# Reading an antibody interface with 3-hydroxybutyryl-CoA dehydrogenase

The target was 3-hydroxybutyryl-CoA dehydrogenase from Gammaproteobacteria: MYFLTSPLNAADLEKCAGIEYTADTMMTFHQMGSDVEKAKDTYAKLFKEKSEIFNKIVDEAKNSPVYADEKEAENAIENFKSKWKKYCLEHNID

The starting antibody Fv, numbered sequentially along each chain, was: VH: QVQLVQSGAEVKKPGASVKVSCKAFGYTFLKYYIHWVRQAPGQGLEWVGWINPYFDITNYAQKFQGRVTMTRDTSISTAYMELSRLRSDDTAVYYCARLENLKLGDDIWGQGTMVTVSS VL: DIQMTQSPSSVSASVGDRVTIACRASESGDMQLNWYQQRPGKAPQLLIYARSRLQSGVPSRFSGSGSGTDFTLTINSLQPEDFATYYCQQDGNFRWTFGGGTKLEIK

Structure prediction before any mutation:
């Protein structure tokens, strides 16, 4: 793990993985034409204390452009995922 | 390489419980949901539920509410499905699967675990 | 939970035939409809996702269509490897349901 020259373990690499996956999932649904707003009641109950950040992820995904081009849609998903992982790490949400 | 490896076949009597394990290899266990799907001999596929291993949260099909429990041990990248109060119509192959229909990635299925419930 | 009804439950056809399999949802879901292929003794394999998009490696003779509650899988010019059981599946409300399956047999 040479890009990680400081002492790191597997737990550090797993940090914010759930937020990252949630962001990936919500933007993917959105790009495929699903109404992600409907996920709030179902998913928020499952996330309990994290329902506020889940709802924010849904709101930002819903308000993002939907791209017809597959490459542009994939880029939107990757950018959204990276943004929320960075946010989670910076705010120590885990 | 990415794979899911399940525990071996089980023979149980009615009223008993069974716990099937599903160990993940070659990917970040916490990043993906694990689904459980069963198939009785000669019958169709039936979704049992999913677990999010990161949050340790579950969602079960209505048919299985109150009889199924899905858990995981993140230290060994293993998911579990326990089905209680078994009856003969629970006889089936039980699959665990990482299902990623939304991301254009390949689904990963375990090899299946045959659970036979007979007196 | 959303119920998925497939028809027919079985169909006999010859190599080269065109086959259409129907799937109906009990209510419109807010997620996508998928099709799985299962050969005897094997785990299911994703064939079509998002109603009409082919999974990687799936031949173009397979196509999916439909909207709302009514969906179809069409196989043009059947090949020997296409004789299998086919399942529709919907993930509406983030809960999965499968259709009862359609067994495609060689005539």
């Amino acid at each position: 793990m040479y890009f990680l020259t400081s002492p790191l373990n597997a737990a550090d690499l797993e940090k914010c993985a759930g937020i990252e996956y949630t962001a990936d999932t919500m933007m993917t649904f959105h790009q495929m034409g699903s109404d992600v707003e409907k996920a709030k009641d179902t998913y928020a109950k499952l996330f309990k204390e994290k329902s506020e950040i889940f709802n924010k992820i849904v709101d930002e995904a819903k308000n993002s452009p939907v791209y017809a081009d597959e490459k542009e849609a994939e880029n939107a998903i990757e950018n959204f995922k990276s943004k929320w992982k960075k946010y989670c790490l910076e705010h120590n949400i885990d | 390489q990415v794979q899911l490896v399940q525990s071996g076949a089980e023979v149980k009597k009615p009223g008993a419980s069974v716990k099937v394990s599903c160990k993940a290899f070659g990917y970040t266990f916490l990043k993906y949901y694990i689904h459980w799907v069963r198939q009785a001999p000669g019958q169709g596929l039936e979704w049992v539920g999913w677990i999010n291993p990161y949050f340790d949260i579950t969602n079960y099909a209505q048919k299985f509410q109150g009889r199924v429990t899905m858990t995981r041990d993140t230290s060994i990248s293993t998911a579990y499905m326990e089905l209680s109060r078994l009856r003969s119509d629970d006889t089936a192959v039980y699959y665990c699967a990482r299902l990623e229909n939304l991301k254009l990635g390949d689904d990963i299925w375990g090899q299946g675990t045959m659970v036979t419930v007979s007196s | 939970d959303i119920q998925m009804t497939q028809s027919p439950s079985s169909v006999s056809a010859s190599v080269g035939d065109r086959v259409t399999i129907a799937c109906r949802a009990s209510e419109s879901g807010d997620m996508q409809l998928n099709w799985y292929q299962q050969r005897p003794g094997k785990a299911p394999q994703l064939l079509i996702y998002a109603r009409s998009r082919l999974q990687s490696g799936v031949p173009s003779r397979f196509s999916g269509s439909g909207s709302g509650t009514d969906f179809t899988l069409t196989i043009n010019s059947l090949q020997p490897e296409d004789f299998a059981t086919y399942y529709c599946q919907q993930d509406g409300n983030f809960r999965w349901t499968f259709g009862g399956g359609t067994k495609l047999e060689i005539k």

Every structure and binding outcome described here came from computation, and none was measured in an experiment.

## The heavy-chain loops

The first candidate, heavy L102->R / light D91->E, gave a predicted gain and became the template for further substitutions. In CDR-H3, leucine had rested against target T28 and F29, whereas arginine only grazed target T25, T28 and M32. Light position 91, in CDR-L3, made no lasting contact with either side chain. These contacts did not explain the gain, and neither substitution was tested alone.

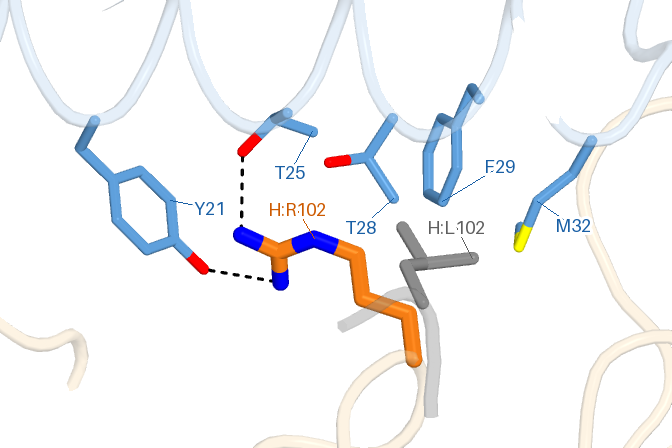
Heavy L102->R, with the old side chain in gray, the new one in orange, and target Y21, T25, T28, F29 and M32 in blue. These views use one predicted model apiece and draw its polar contacts as dashes; the discussion ignores those that don't recur across predictions.

Heavy F55->P, in CDR-H2, caused a large predicted loss. The phenylalanine had lain against target G18, F47 and F54, and with proline the antibody could no longer be placed reliably. Proline removes the aromatic ring and constrains the backbone, and either effect could have mattered.

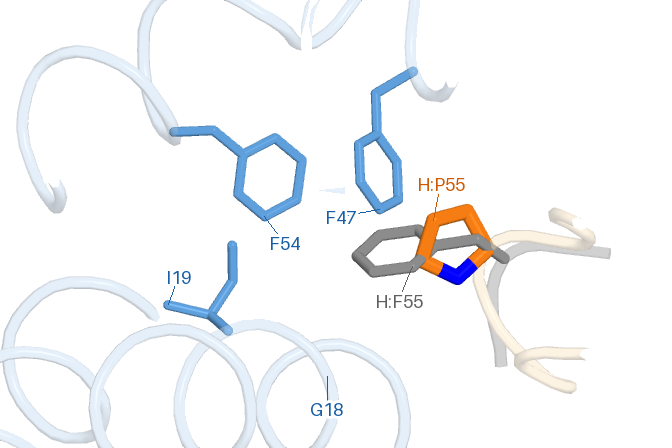
Heavy F55->P beside target G18, I19, F47 and F54.

Heavy T28->S / Y33->K / I57->V produced a predicted gain, and all three substitutions entered the template. In CDR-H1, heavy S28 kept threonine's contact with target E14 and added a hydrogen bond to it, while heavy K33 leaned on target Y21 as tyrosine had. In CDR-H2, the smaller valine still met target L46 and F47. A combined result like this could not show whether each change had helped.

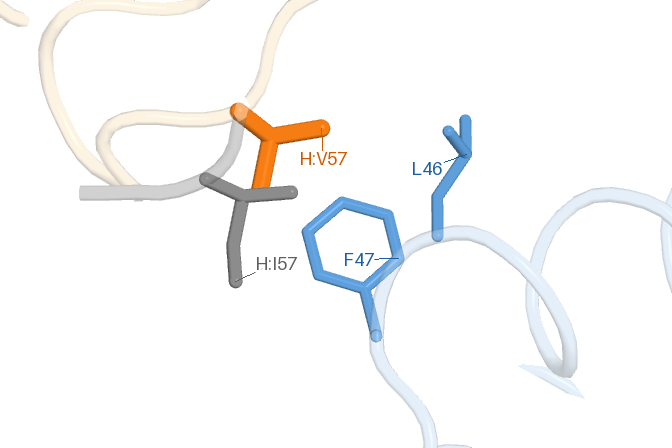
Heavy I57->V next to target L46 and F47.

Heavy K33->Y brought a predicted gain as well, and the restored tyrosine was carried forward. Both side chains touched target Y21, but an aromatic ring probably suited that neighbor better than a flexible, charged chain. Contacts also appeared nearby: heavy W50 with target F47, heavy F55 with target K50, and heavy N59 with target L46. The preceding candidate had evidently improved despite its lysine.

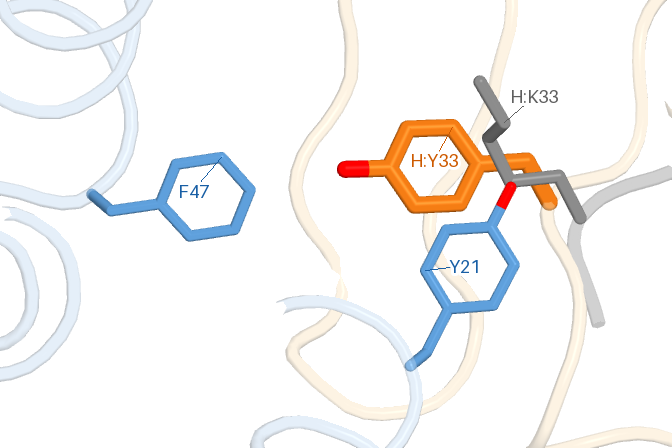
Heavy K33->Y with target Y21 and F47.

## CDR-H1, CDR-L1 and their neighbors

Heavy L30->T / heavy V57->I / light M31->K led to a large predicted loss. Heavy T30 gave up leucine's contact with target E14, and heavy I57 met target Y43 and L46 instead of L46 and F47. In CDR-L1, methionine had rested on target F29 with a backbone hydrogen bond to target S34, while lysine merely brushed target M32.

The antibody also moved. Despite new contacts, including a hydrogen bond from heavy Y33 to target Y43, heavy W50 left target L46 and F47, and heavy Y54 lost its bond to the target C16 backbone. No single substitution could be blamed.

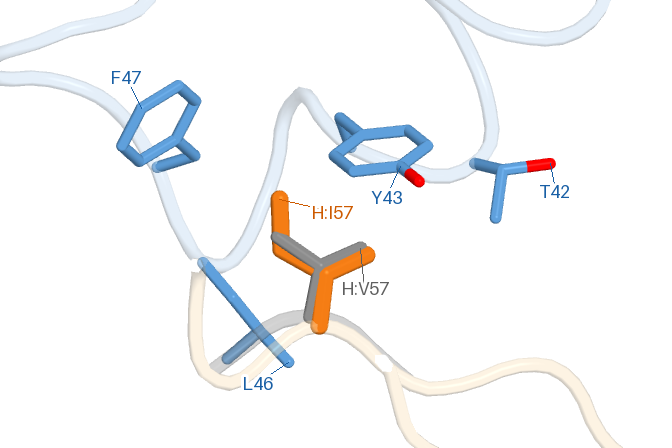
Heavy V57->I near target T42, Y43, L46 and F47, with the old binder laid onto the new pose.

A predicted loss followed heavy S28->T / heavy L30->T / light M31->K. The two heavy positions let go of target E14, although heavy T30 formed a backbone hydrogen bond with target Y21. Light K31 found no stable partner. In the shifted complex, light F94 reached target F29, but heavy V57 and N59 parted from target L46 and heavy Y54 again lost its bond to target C16. Changes in other loops seemed to have unseated CDR-H2.

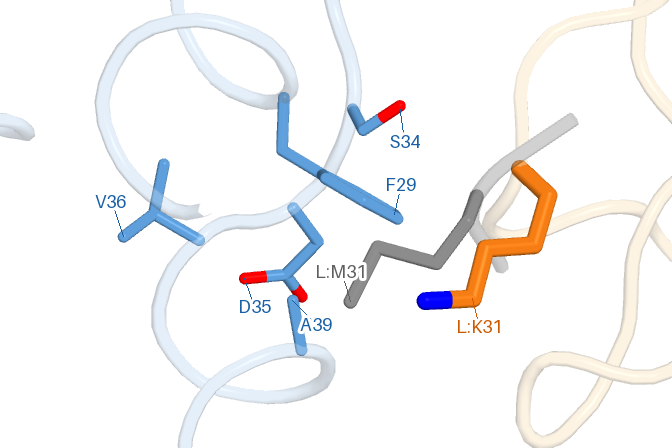
Light M31->K alongside target F29, S34, D35 and A39.

## Around the target's charged residues

With heavy N52->S / heavy R102->E / light Y49->F, the predicted loss was large. In the template, heavy N52 had skimmed target F47, and the framework residue light Y49 had touched target M32. Heavy R102 by then formed a salt bridge with target D24 and lay along target T28 and M32. The candidate had no dependable placement, so its contacts could not be read. Repulsion between the new glutamate and target D24 was a plausible cause, though that substitution was not isolated.

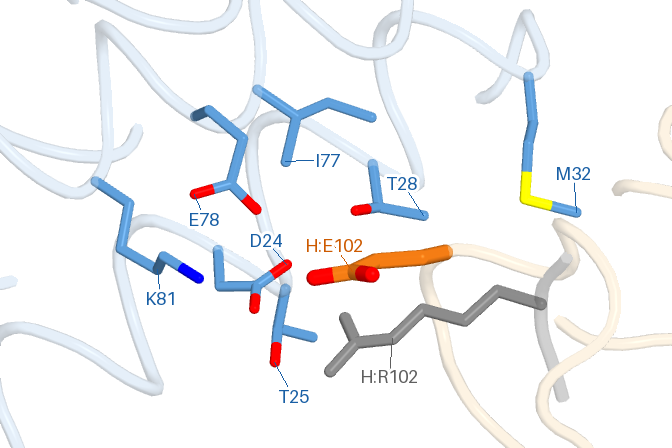
Heavy R102->E among target D24, T25, T28, M32 and K81.

Heavy Y54->W / light D30->I also came out as a large predicted loss. The CDR-H2 tyrosine had fitted against target A17, G18 and D94, hydrogen bonding to D94 and the backbone of target C16. Tryptophan, bulkier and lacking the hydroxyl, contacted target E14, K15 and D94 without those bonds. In CDR-L1, isoleucine traded aspartate's salt bridge with target K38 for a faint touch on target S34. Both substitutions removed polar pairings, so either may have contributed.

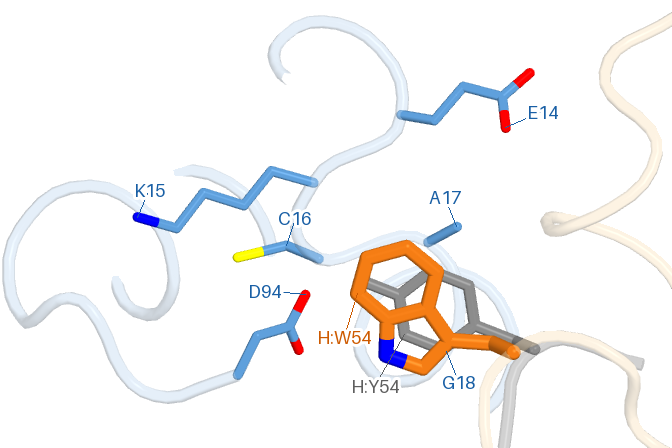
Heavy Y54->W with target E14 through G18 and D94.

The combination heavy L30->H / Y54->Q / R102->W resulted in a predicted loss. Histidine hardly reached target E14, and glutamine made only glancing contacts where tyrosine had been snug and hydrogen bonded. Tryptophan settled against target T25, T28 and F29 but could not replace arginine's salt bridge with target D24. Its nonpolar surface apparently did not make up for what the set removed.

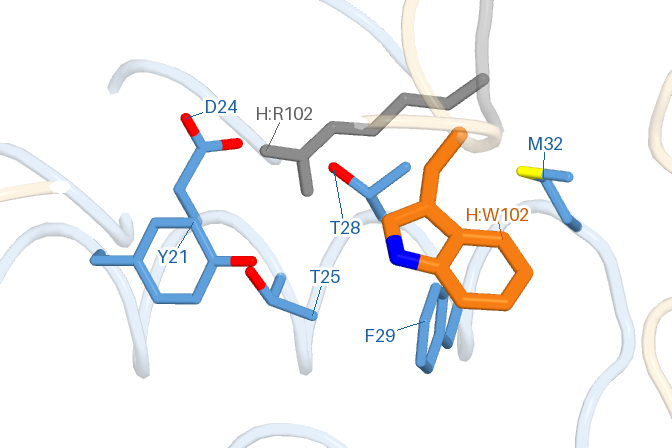
Heavy R102->W near target D24, T25, T28 and F29.

## The contacts at target E14, F29 and F47

Heavy S28->T / light M31->K registered a predicted loss. Threonine lost serine's hydrogen bond to target E14, and lysine sat against target M32 instead of F29 and S34. The antibody shifted, pulling heavy L30 off target E14 and moving heavy W50 from target L46 and F47 to T42. Every candidate carrying light K31 had shifted and fared worse, which made the lysine a suspect, although it was never tried alone.

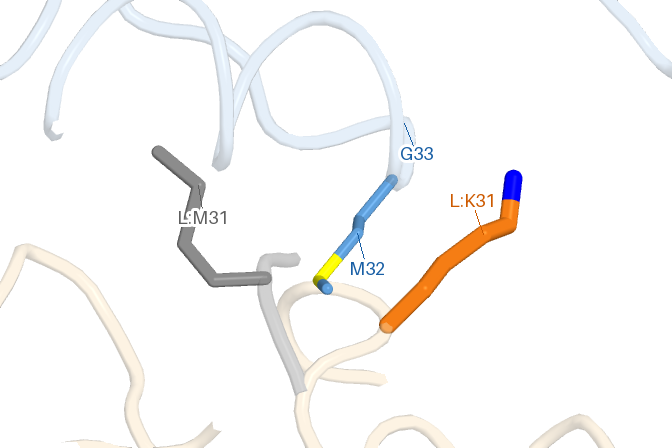
Light M31->K by target M32 and G33, with the old binder laid onto the new pose.

On its own, heavy L30->T left predicted binding about the same, and the template kept leucine. Threonine only grazed target E14, so leucine's closer contact appeared dispensable. This pointed toward the accompanying substitutions as the source of the earlier losses with heavy T30.

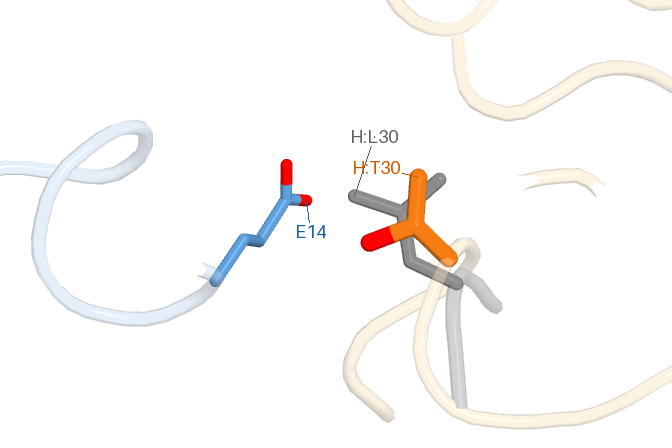
Heavy L30->T beside target E14.

Heavy V57->I alone yielded a predicted loss. Both residues contacted target L46 and F47, but with isoleucine, heavy W50 no longer rested on target F47. The extra carbon may have crowded a hydrophobic patch shared by several side chains. The result also supported valine as a contributor to the third candidate's gain.

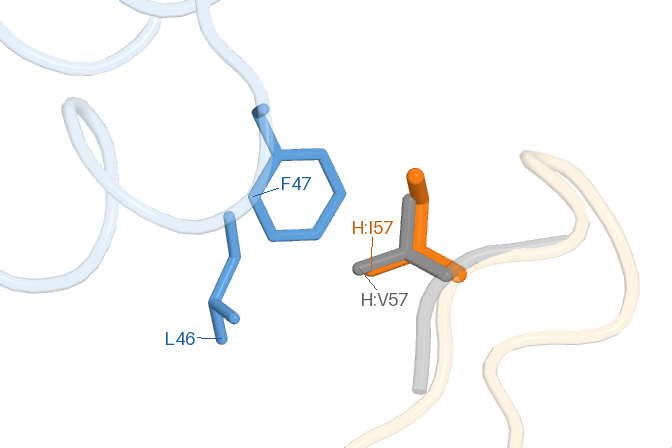
Heavy V57->I against target L46 and F47.

Light M31->Y made little predicted difference and was not retained. Tyrosine kept neither the contact with target F29 nor the backbone bond to target S34. Elsewhere, light A50 left target M32, while heavy R102 gained a hydrogen bond to target T25. Losing methionine's contacts was therefore tolerable, and any harm from lysine more likely involved its charge or the accompanying shift.

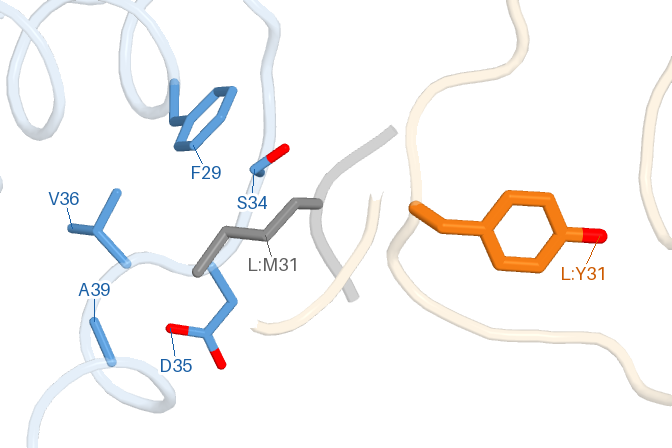
Light M31->Y near target F29, S34, D35 and A39.

## The phenylalanines of CDR-H2 and CDR-L3

For heavy F55->S, the outcome was a large predicted loss. The ring had nestled among target G18, F47, K50 and F54, and without it no reliable complex was obtained. Serine lacks proline's backbone constraint yet fared similarly, so the missing aromatic side chain was the simplest explanation for both results.

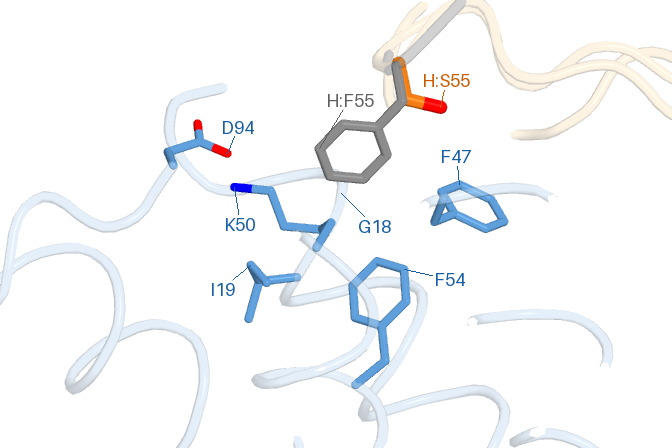
Heavy F55->S with target G18, F47, K50 and F54, the variant laid onto the earlier design's pose.

Light F94->I, in CDR-L3, was roughly neutral in the predictions, leaving the template unchanged. Isoleucine kept the contacts with target A39, T42 and Y43 but missed target M26, suggesting that a smaller hydrophobic group could serve here. Light D30 came close to the similarly charged target D35, and heavy R102 lost its salt bridge with target D24, so that bridge did not appear essential.

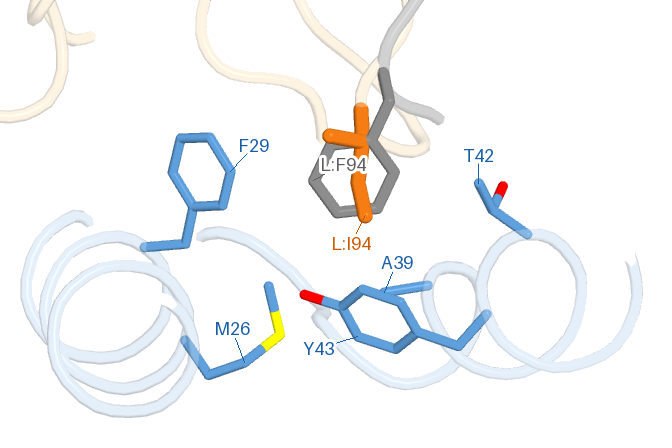
Light F94->I among target M26, F29, A39, T42 and Y43.

## What this target wants from a binder

The best design overall was the fourth candidate, which differed from the start by heavy T28->S / heavy I57->V / heavy L102->R / light D91->E. It showed a large predicted gain over the starting Fv, with an interface modelled at moderate confidence.

Its sequence was: VH: QVQLVQSGAEVKKPGASVKVSCKAFGYSFLKYYIHWVRQAPGQGLEWVGWINPYFDVTNYAQKFQGRVTMTRDTSISTAYMELSRLRSDDTAVYYCARLENRKLGDDIWGQGTMVTVSS VL: DIQMTQSPSSVSASVGDRVTIACRASESGDMQLNWYQQRPGKAPQLLIYARSRLQSGVPSRFSGSGSGTDFTLTINSLQPEDFATYYCQQEGNFRWTFGGGTKLEIK

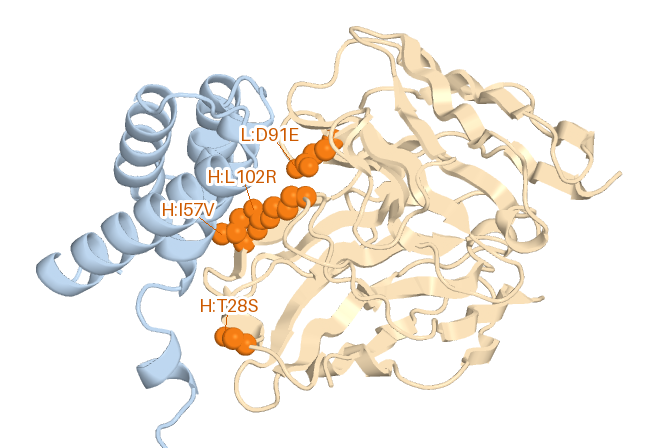
The whole final complex, with the target in pale blue, the binder in pale orange, and side chains that differ from the start as orange spheres.

The predictions favored an interface built around the heavy chain. The clearest preferences were phenylalanine at heavy 55 against target G18, F47 and F54, tyrosine over lysine at heavy 33 against target Y21, and valine over isoleucine at heavy 57, sharing target L46 and F47 with heavy W50.

Support for the polar contacts was less direct because it came from combined substitutions. The favored arrangement had heavy Y54 hydrogen bonding to target C16 and D94, heavy S28 reaching target E14, heavy R102 near target D24, and light D30 paired with target K38. There was more freedom at heavy 30, light 31 and light 94, which tolerated threonine, tyrosine and isoleucine, respectively.

The predictions argued most strongly against removing the ring at heavy 55. More tentatively, they disfavored replacing heavy Y54 or light D30, putting an acid at heavy 102, and placing lysine at light 31.